# A minibinder against ribosomal RNA small subunit methyltransferase G

Our starting design is a 70-residue helical minibinder lying across ribosomal RNA small subunit methyltransferase G from a Rhodospirillaceae bacterium. Every structure and outcome here comes from computer prediction rather than measurement.

Target: MTRGREIFNENISVSRETLSKLDIYEQLLKKWQPKINLISTKTVDKIWERHFFDSAQIFRLLPRGTKSILDIGTGAGFPGLVLSIMGMPGVNLVEPDKKKCYFLAEVLRSTATSATLHPCRIENVPKAKYDVVTARALAPLDRLIPMVRPYFGPETIGVFPKGHKVKQELTATKKNWKMDIALIQSISDSRGKIVVIKDILGEPNNGQSY

Starting design: MVTFEEIENDEELKEYAVEQFGRFMSYVGEGDGNDDEDVLGFLEFGVEIFEDIEEFKDFLEVLKIIFSNQ

Folding the sequences together gives this model.
């Protein structure tokens, strides 16, 4: 058991079965990574710390009774596939790259995990309102909000892991959008924050962001 | 390691591979997977990823199961 796996297990309450599924996921990541670029090469030795733990911490932020999650630009499945492995229902994984979708399919089958794959760009996902919308490392917030807003209903929350530049991103975003925002300290990275967004109100204040 | 010759010489496997690739292409709305270059690209992916024919067959079942939604 690696140190990253031990730290995960000490901080994230999951079953032994869930840990075994994450072991399979790690093995598949390492097998496929040399052939299709799934994650940064700098993080291949730190999958548990930089991907699994970073994704799994979101689970506790999701409202009870969450029935649908849209993970935009899921890539190698972060955070959405981790959340599905942990038992979240109604996970929708959006990824336009075909080879990444082949990888995601392999993980879903190998772990007996249910999720819906959308092998397309976000604008081609059927318009629906989701309980949760998430994205990791897809775009700065000011470009992300217009992409996700069509999928927000009155009860929708956006949950977006962000790095150390989150303050700069929020400043730019608030110029154009009114939103209820909460910042939550990441437990996987002391320099990271999780941005929780509700009530994306109004259009851009003066339309200059177009 | 899977080779192109192993696939080409097994008519049932080749036909099944083309069928599952076509299923995926239909699912994404990019046609039915009959373009020879697209098929070759898929088979090249299979040769590069999988250690043997049985692993490739297992993956074709994954495509069938995951992208069966109609």
């Amino acid at each position: 058991m690696t140190r990253g796996r031990e730290i995960f297990n000490e901080n994230i309450s999951v079953s032994r079965e869930t840990l075994s599924k994450l072991d399979i996921y790690e093995q598949l990541l390492k097998k496929w990574q040399p052939k299709i670029n799934l994650i940064s090469t700098k993080t291949v030795d730190k999958i548990w710390e930089r991907h699994f733990f970073d994704s799994a911490q979101i689970f506790r932020l999701l409202p009870r009774g969450t029935k649908s999650i849209l993970d935009i630009g899921t890539g190698a499945g972060f955070p959405g596939l981790v959340l599905s492995i942990m038992g979240m229902p109604g996970v929708n994984l959006v990824e336009p790259d075909k080879k990444k979708c082949y990888f995601l399919a392999e993980v879903l089958r190998s772990t007996a995990t249910s999720a819906t794959l959308h092998p397309c760009r976000i604008e081609n996902v059927p318009k629906a309102k989701y309980d949760v919308v998430t994205a990791r490392a897809l775009a700065p917030l000011d470009r992300l909000i217009p992409m996700v807003r069509p999928y927000f209903g009155p009860e929708t929350i956006g949950v977006f892991p962000k790095g150390h530049k989150v303050k700069q991103e929020l400043t730019a975003t608030k110029k154009n959008w009114k939103m209820d925002i909460a910042l939550i300290q990441s437990i996987s990275d002391s320099r990271g924050k999780i941005v929780v967004i509700k009530d994306i109100l109004g259009e851009p204040n003066n339309g200059q962001s177009y | 390691m899977v080779t192109f010759e192993e696939i080409e010489n097994d008519e049932e496997l080749k036909e099944y591979a083309v069928e599952q690739f076509g299923r995926f292409m239909s699912y994404v709305g990019e046609g039915d997977g009959n373009d020879d270059e697209d098929v070759l690209g898929f088979l090249e992916f299979g040769v590069e990823i999988f250690e043997d024919i049985e692993e490739f067959k297992d993956f074709l079942e994954v495509l069938k199961i995951i992208f069966s939604n109609q």

Binder helix 2 meets the target's Lys98, Tyr102, Leu117 and Pro119. Helix 3 covers target Trp32 and Tyr102, and helix 4 reaches Ala105 and Arg109. Substitutions are always in the binder, and each candidate is built on and compared with the reference, the best design so far.

## Helix 2 and its neighbours

Binder Val28 rests on target Pro119, and Leu63 on target Tyr102. Does p.Val28Ala + p.Leu63Met undermine the starting fit? No, predicted binding improves greatly, and this becomes the reference. Both residues keep their partners, while binder Phe59 gains target Glu106. A smaller side chain at 28 or a more flexible one at 63 may let the helices settle.

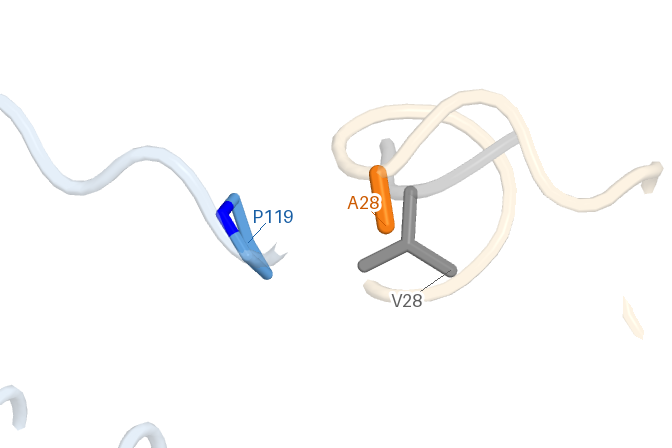
The site of p.Val28Ala beside target Pro119, with the old side chain gray, the new one orange and target residues blue. Each close-up shows one of several predicted models, with close polar atoms joined by dashes; some don't hold up in repeat predictions, and the text doesn't count them.

Binder Phe21 grazes target Tyr102, Glu48 brushes target Lys35 and Lys99, and Glu61 has no steady partner. Which binds more tightly, p.Phe21His + p.Glu48Ser + p.Glu61Arg or the reference? The reference, by a wide predicted margin. His21 and Ser48 make only glancing contact, and binder Glu30 loses its salt bridge to target Lys98. Making the binder less negative may suit these lysines poorly.

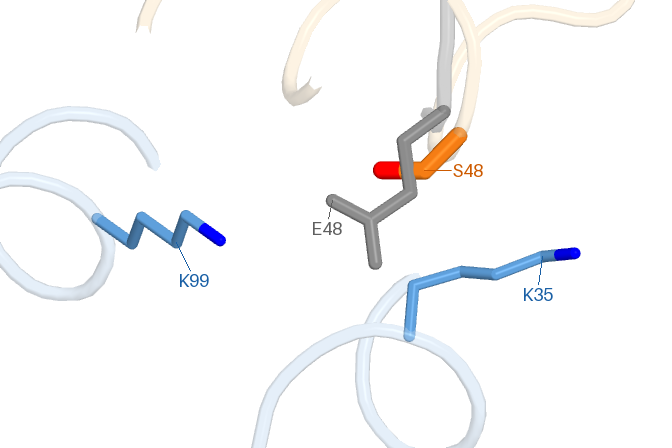
The site of p.Glu48Ser, with target Lys35 and Lys99.

Binder Phe24 lies against target Lys98, Cys101, Tyr102 and Pro119; Gly46 has no lasting contact. Which way does p.Phe24Met + p.Gly46Leu shift affinity? Sharply downward, the prediction says, with no dependable arrangement of the complex. Methionine may fill that hollow less well than a flat ring.

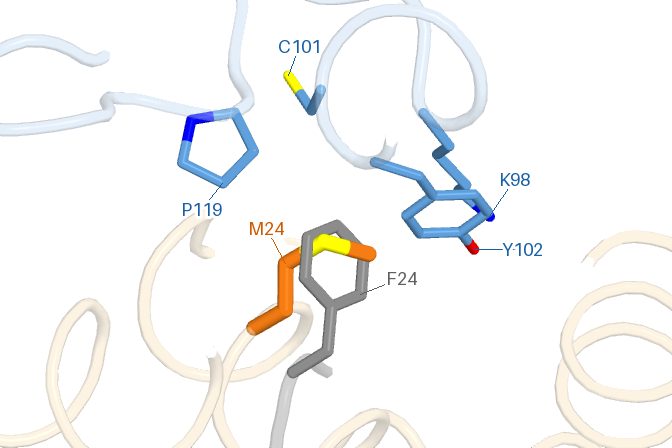
The site of p.Phe24Met, with target Lys98, Cys101, Tyr102 and Pro119.

Binder Tyr27 hydrogen-bonds to the target's Leu117 backbone and leans on Pro119, while Glu48 skims the lysines. What's the verdict on p.Tyr27Trp + p.Glu48Tyr? Very unfavourable in the model, which cannot place the binder reliably. Tryptophan lacks tyrosine's hydroxyl, so that bond may suffer, though either larger residue could interfere.

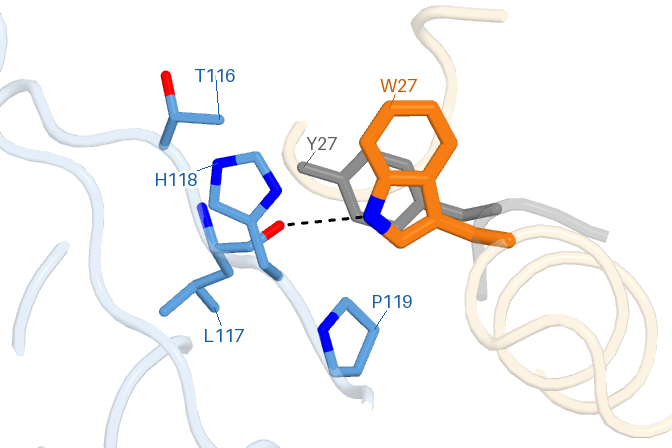
The site of p.Tyr27Trp, with target Thr116, Leu117, His118 and Pro119.

## Helix 3 and the central patch

Neither binder Gly46 nor Asp58 touches the target steadily, and Glu48 barely does. Would p.Gly46Leu + p.Glu48Ser + p.Asp58Asn bind more weakly or more strongly? More strongly, by prediction, and all three carry forward. Ser48 now packs against target Lys35; the others remain without steady partners. Leucine may stabilise helix 3 better than glycine. Since Leu46 and Ser48 are tolerated here, suspicion for their earlier setbacks shifts to the accompanying substitutions.

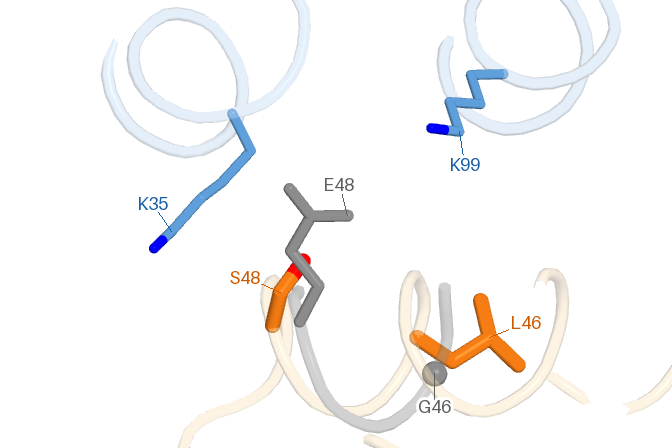
The sites of p.Glu48Ser and p.Gly46Leu, with target Lys35 and Lys99.

Binder Phe45 touches target Trp32, Ile36, Lys99 and Tyr102; Phe59 touches target Trp32, Tyr102 and Glu106. Does p.Phe45Glu + p.Phe59Tyr tighten or loosen the modelled complex? It loosens it greatly, leaving the placement uncertain. Burying a charge or a hydroxyl in this largely hydrophobic patch is probably costly.

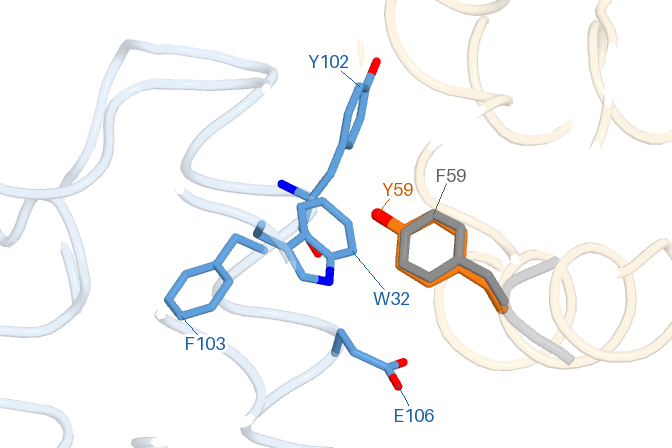
The site of p.Phe59Tyr, with target Trp32, Tyr102, Phe103 and Glu106.

Binder Phe24 and Phe42 both press on target Tyr102. Does p.Phe24Met + p.Phe42Leu undermine the reference's fit? Yes, predicted binding falls steeply, and no trustworthy complex emerges. Removing two rings plausibly leaves that tyrosine poorly enclosed.

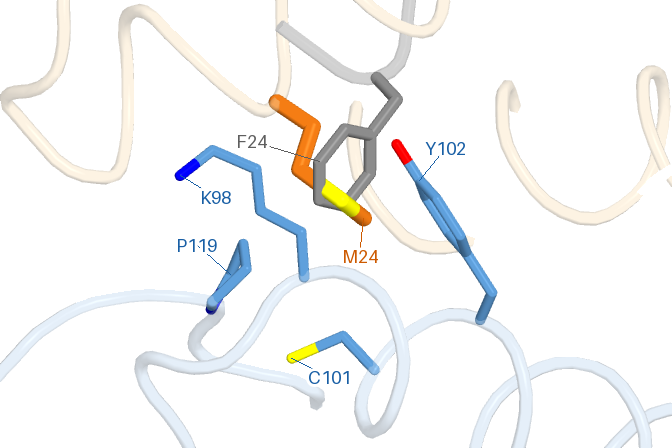
The site of p.Phe24Met, with target Lys98, Cys101, Tyr102 and Pro119.

Binder Phe45 spans target Trp32 and Tyr102, and Ile66 sits on target Ala105. Which holds more tightly, p.Phe45Leu + p.Ile66Glu or the reference? The reference is predicted to, by far; the candidate finds no convincing position. Leucine may be too small to span both rings, and glutamate is a poor partner for alanine's methyl group.

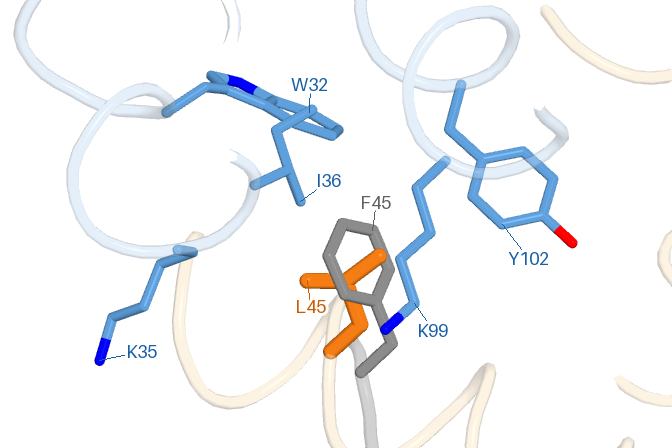
The site of p.Phe45Leu, with target Trp32, Lys35, Ile36, Lys99 and Tyr102.

## The rim of the interface

Binder Phe21 grazes target Tyr102, Met25 lies along target Lys98, and Ala28 meets target Pro119. Where does p.Phe21His + p.Met25Lys + p.Ala28Phe send affinity? Far downward, as computed. Lys25 loses steady contact, perhaps repelled by Lys98, and His21 still only grazes. Phe28 reaches both Lys98 and Pro119, but binder Phe50 leaves target Trp32, suggesting that the added bulk may tilt the binder.

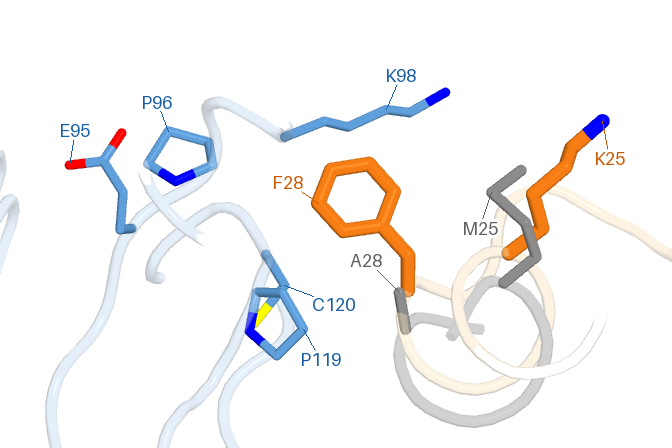
The sites of p.Ala28Phe and p.Met25Lys, with target Glu95, Pro96, Lys98, Pro119 and Cys120.

From a loop, binder Phe50 contacts target Trp32, while Ile66 meets target Ala105. How should we judge p.Phe50Leu + p.Ile66Tyr? Predicted binding is much weaker, with no reliable docking. Leucine may cover Trp32 less well, or tyrosine may crowd the surface near Ala105.

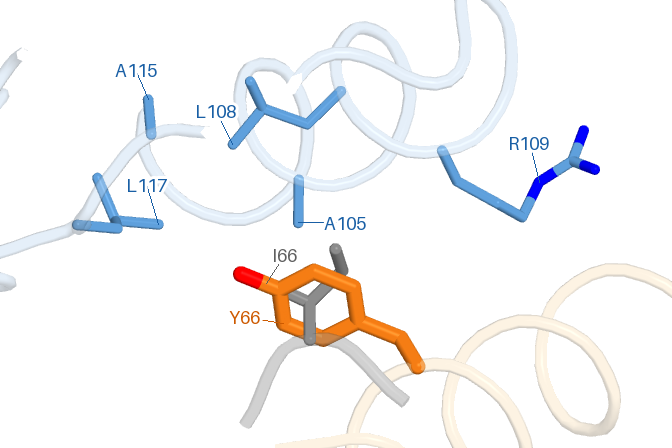
The site of p.Ile66Tyr, with target Ala105, Leu108, Arg109, Ala115 and Leu117.

Binder Ile49 rests on target Trp32 and Lys35, and Val62 on target Ala105 and Arg109. Would p.Ile49Val + p.Val62Phe bind more weakly or more strongly? More strongly, the model suggests, making this the reference. Both keep their partners; Val49 adds a backbone hydrogen bond to target Lys31, and Phe62 reaches target Leu108. Binder Glu55 switches its salt bridge from Lys31 to Arg109, despite nearing the like-charged Glu106. Binder Phe50 gains Glu106, while Phe59 leaves Trp32 and Ile66 leaves Ala105. Trimming one side chain and enlarging another apparently reseats the binder.

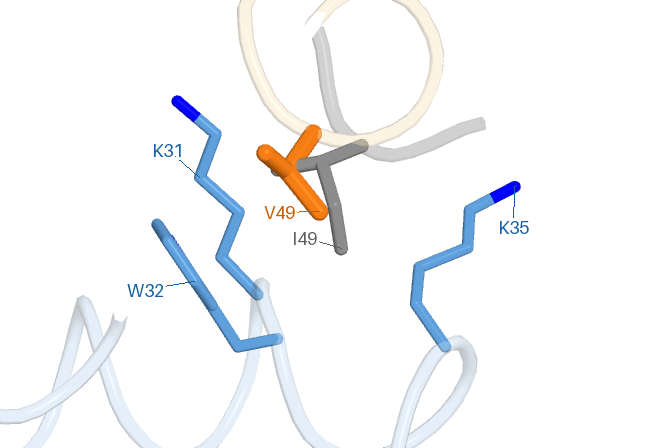
The site of p.Ile49Val, with target Lys31, Trp32 and Lys35.

## The rings around target Tyr102 and Pro119

Binder Phe24 still fills its hollow, and Gly29 lacks a steady partner. Does p.Phe24Met + p.Gly29Gln tighten or loosen the complex? In the model, it loosens it considerably. Met24 misses target Cys101, Gln29 just brushes target Asn124, and binder Tyr27 loses its hydrogen bond, although binder Phe67 gains Pro119. Met24 has now fared badly with three different companions, which implicates it without isolating it.

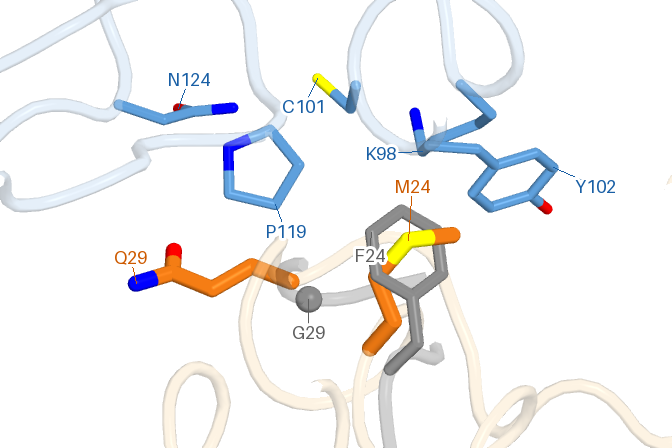
The sites of p.Phe24Met and p.Gly29Gln, with target Lys98, Cys101, Tyr102, Pro119 and Asn124.

Binder Tyr27 holds target Leu117 and Pro119, and Phe42 touches target Tyr102. Does p.Tyr27Leu + p.Phe42Met undermine this arrangement? Yes, severely, by prediction. Leu27 has no steady contact, while Met42 adds target Lys98 and Lys99. Binder Leu46 gains Tyr102, Phe67 gains Pro119 and Gln70 bonds to the Leu117 backbone, but binder Phe45 leaves Tyr102 and Ser48 leaves Lys35. The new contacts seem poor replacements for those lost.

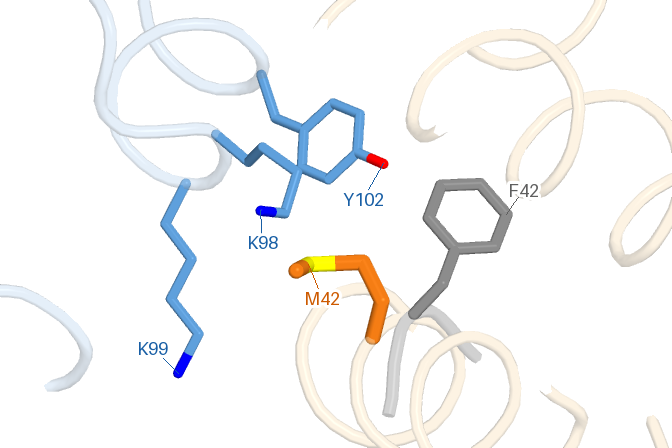
The site of p.Phe42Met, with target Lys98, Lys99 and Tyr102.

Binder Phe59 covers target Tyr102, Ala105 and Glu106; Phe62 covers target Ala105, Leu108 and Arg109. Which binds more tightly, p.Phe59Met + p.Phe62Tyr or the reference? The reference, with a large predicted lead. Both new residues keep the same partners, so the contacts do not explain the drop.

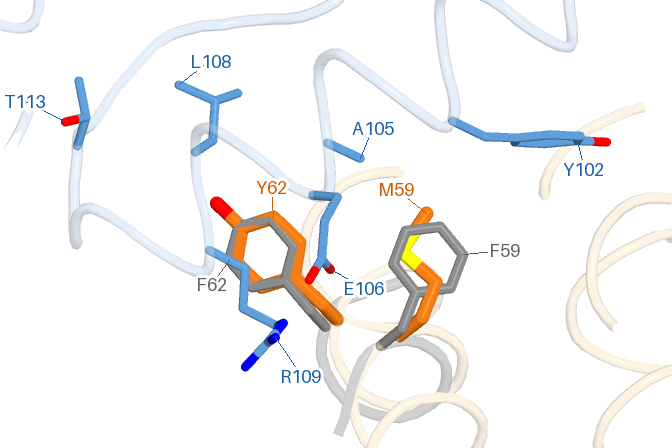
The sites of p.Phe62Tyr and p.Phe59Met, with target Tyr102, Ala105, Glu106, Leu108, Arg109 and Thr113.

Binder Ala28 sits against target Pro119, and Phe59 against the helix bearing target Tyr102. Which way does p.Ala28Ile + p.Phe59Ile move affinity? Steeply downward in the prediction, with the binder's position unresolved. Isoleucine may be too bulky at 28 or the wrong shape to replace the ring at 59.

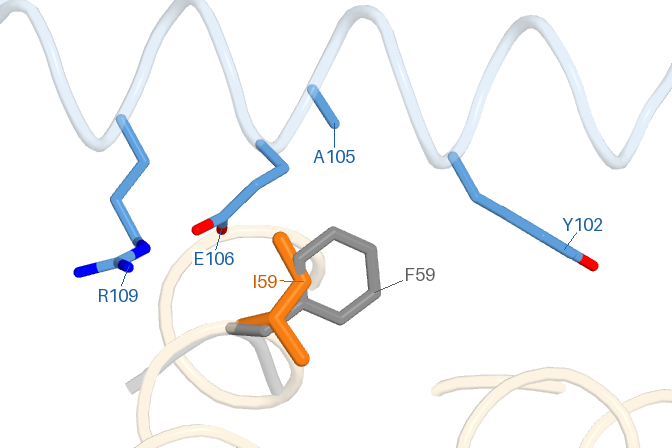
The site of p.Phe59Ile, with target Tyr102, Ala105, Glu106 and Arg109.

Binder Tyr27 bonds to the target's Leu117 backbone, and Glu51 barely reaches target Lys31. What's the verdict on p.Tyr27Leu + p.Glu51Asp? Unfavourable, with weaker predicted binding. Leu27 touches Pro119 but cannot make the side-chain hydrogen bond, and a new salt bridge from Asp51 to Lys31 apparently fails to compensate.

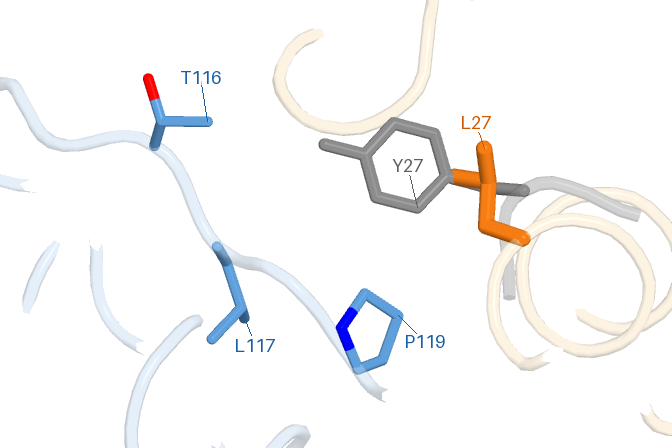
The site of p.Tyr27Leu, with target Thr116, Leu117 and Pro119.

## The whole interface

The best design combines p.Val28Ala + p.Gly46Leu + p.Glu48Ser + p.Ile49Val + p.Asp58Asn + p.Val62Phe + p.Leu63Met. It is predicted to bind far better than the start, with a confidently modelled interface.

Final design: MVTFEEIENDEELKEYAVEQFGRFMSYAGEGDGNDDEDVLGFLEFLVSVFEDIEEFKNFLEFMKIIFSNQ

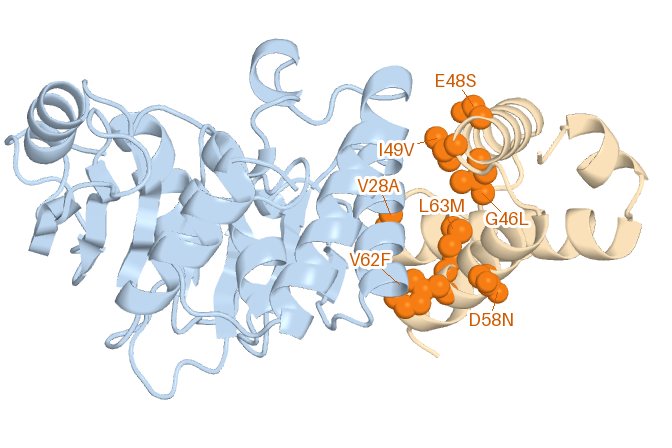
The whole final complex, with the target pale blue, the binder pale orange and side chains that differ from the start as orange spheres.

What does this target want? Substitutions always came in groups, so each preference is an inference. The predictions favor phenylalanines at binder positions 24, 42, 45 and 59 around target Tyr102, at 50 against Trp32, and at 62 beside Leu108. They favor tyrosine at 27 for the Leu117 backbone, compact Ala28 and Val49, and nonpolar Met25, Met63 and Ile66. At the edges, binder Glu30 and Glu55 pair with target Lys98 and Arg109.

The predictions disfavor trading those rings for aliphatic side chains, adding charges or hydroxyls within the hydrophobic patch, enlarging position 28, and putting a positive charge beside target Lys98.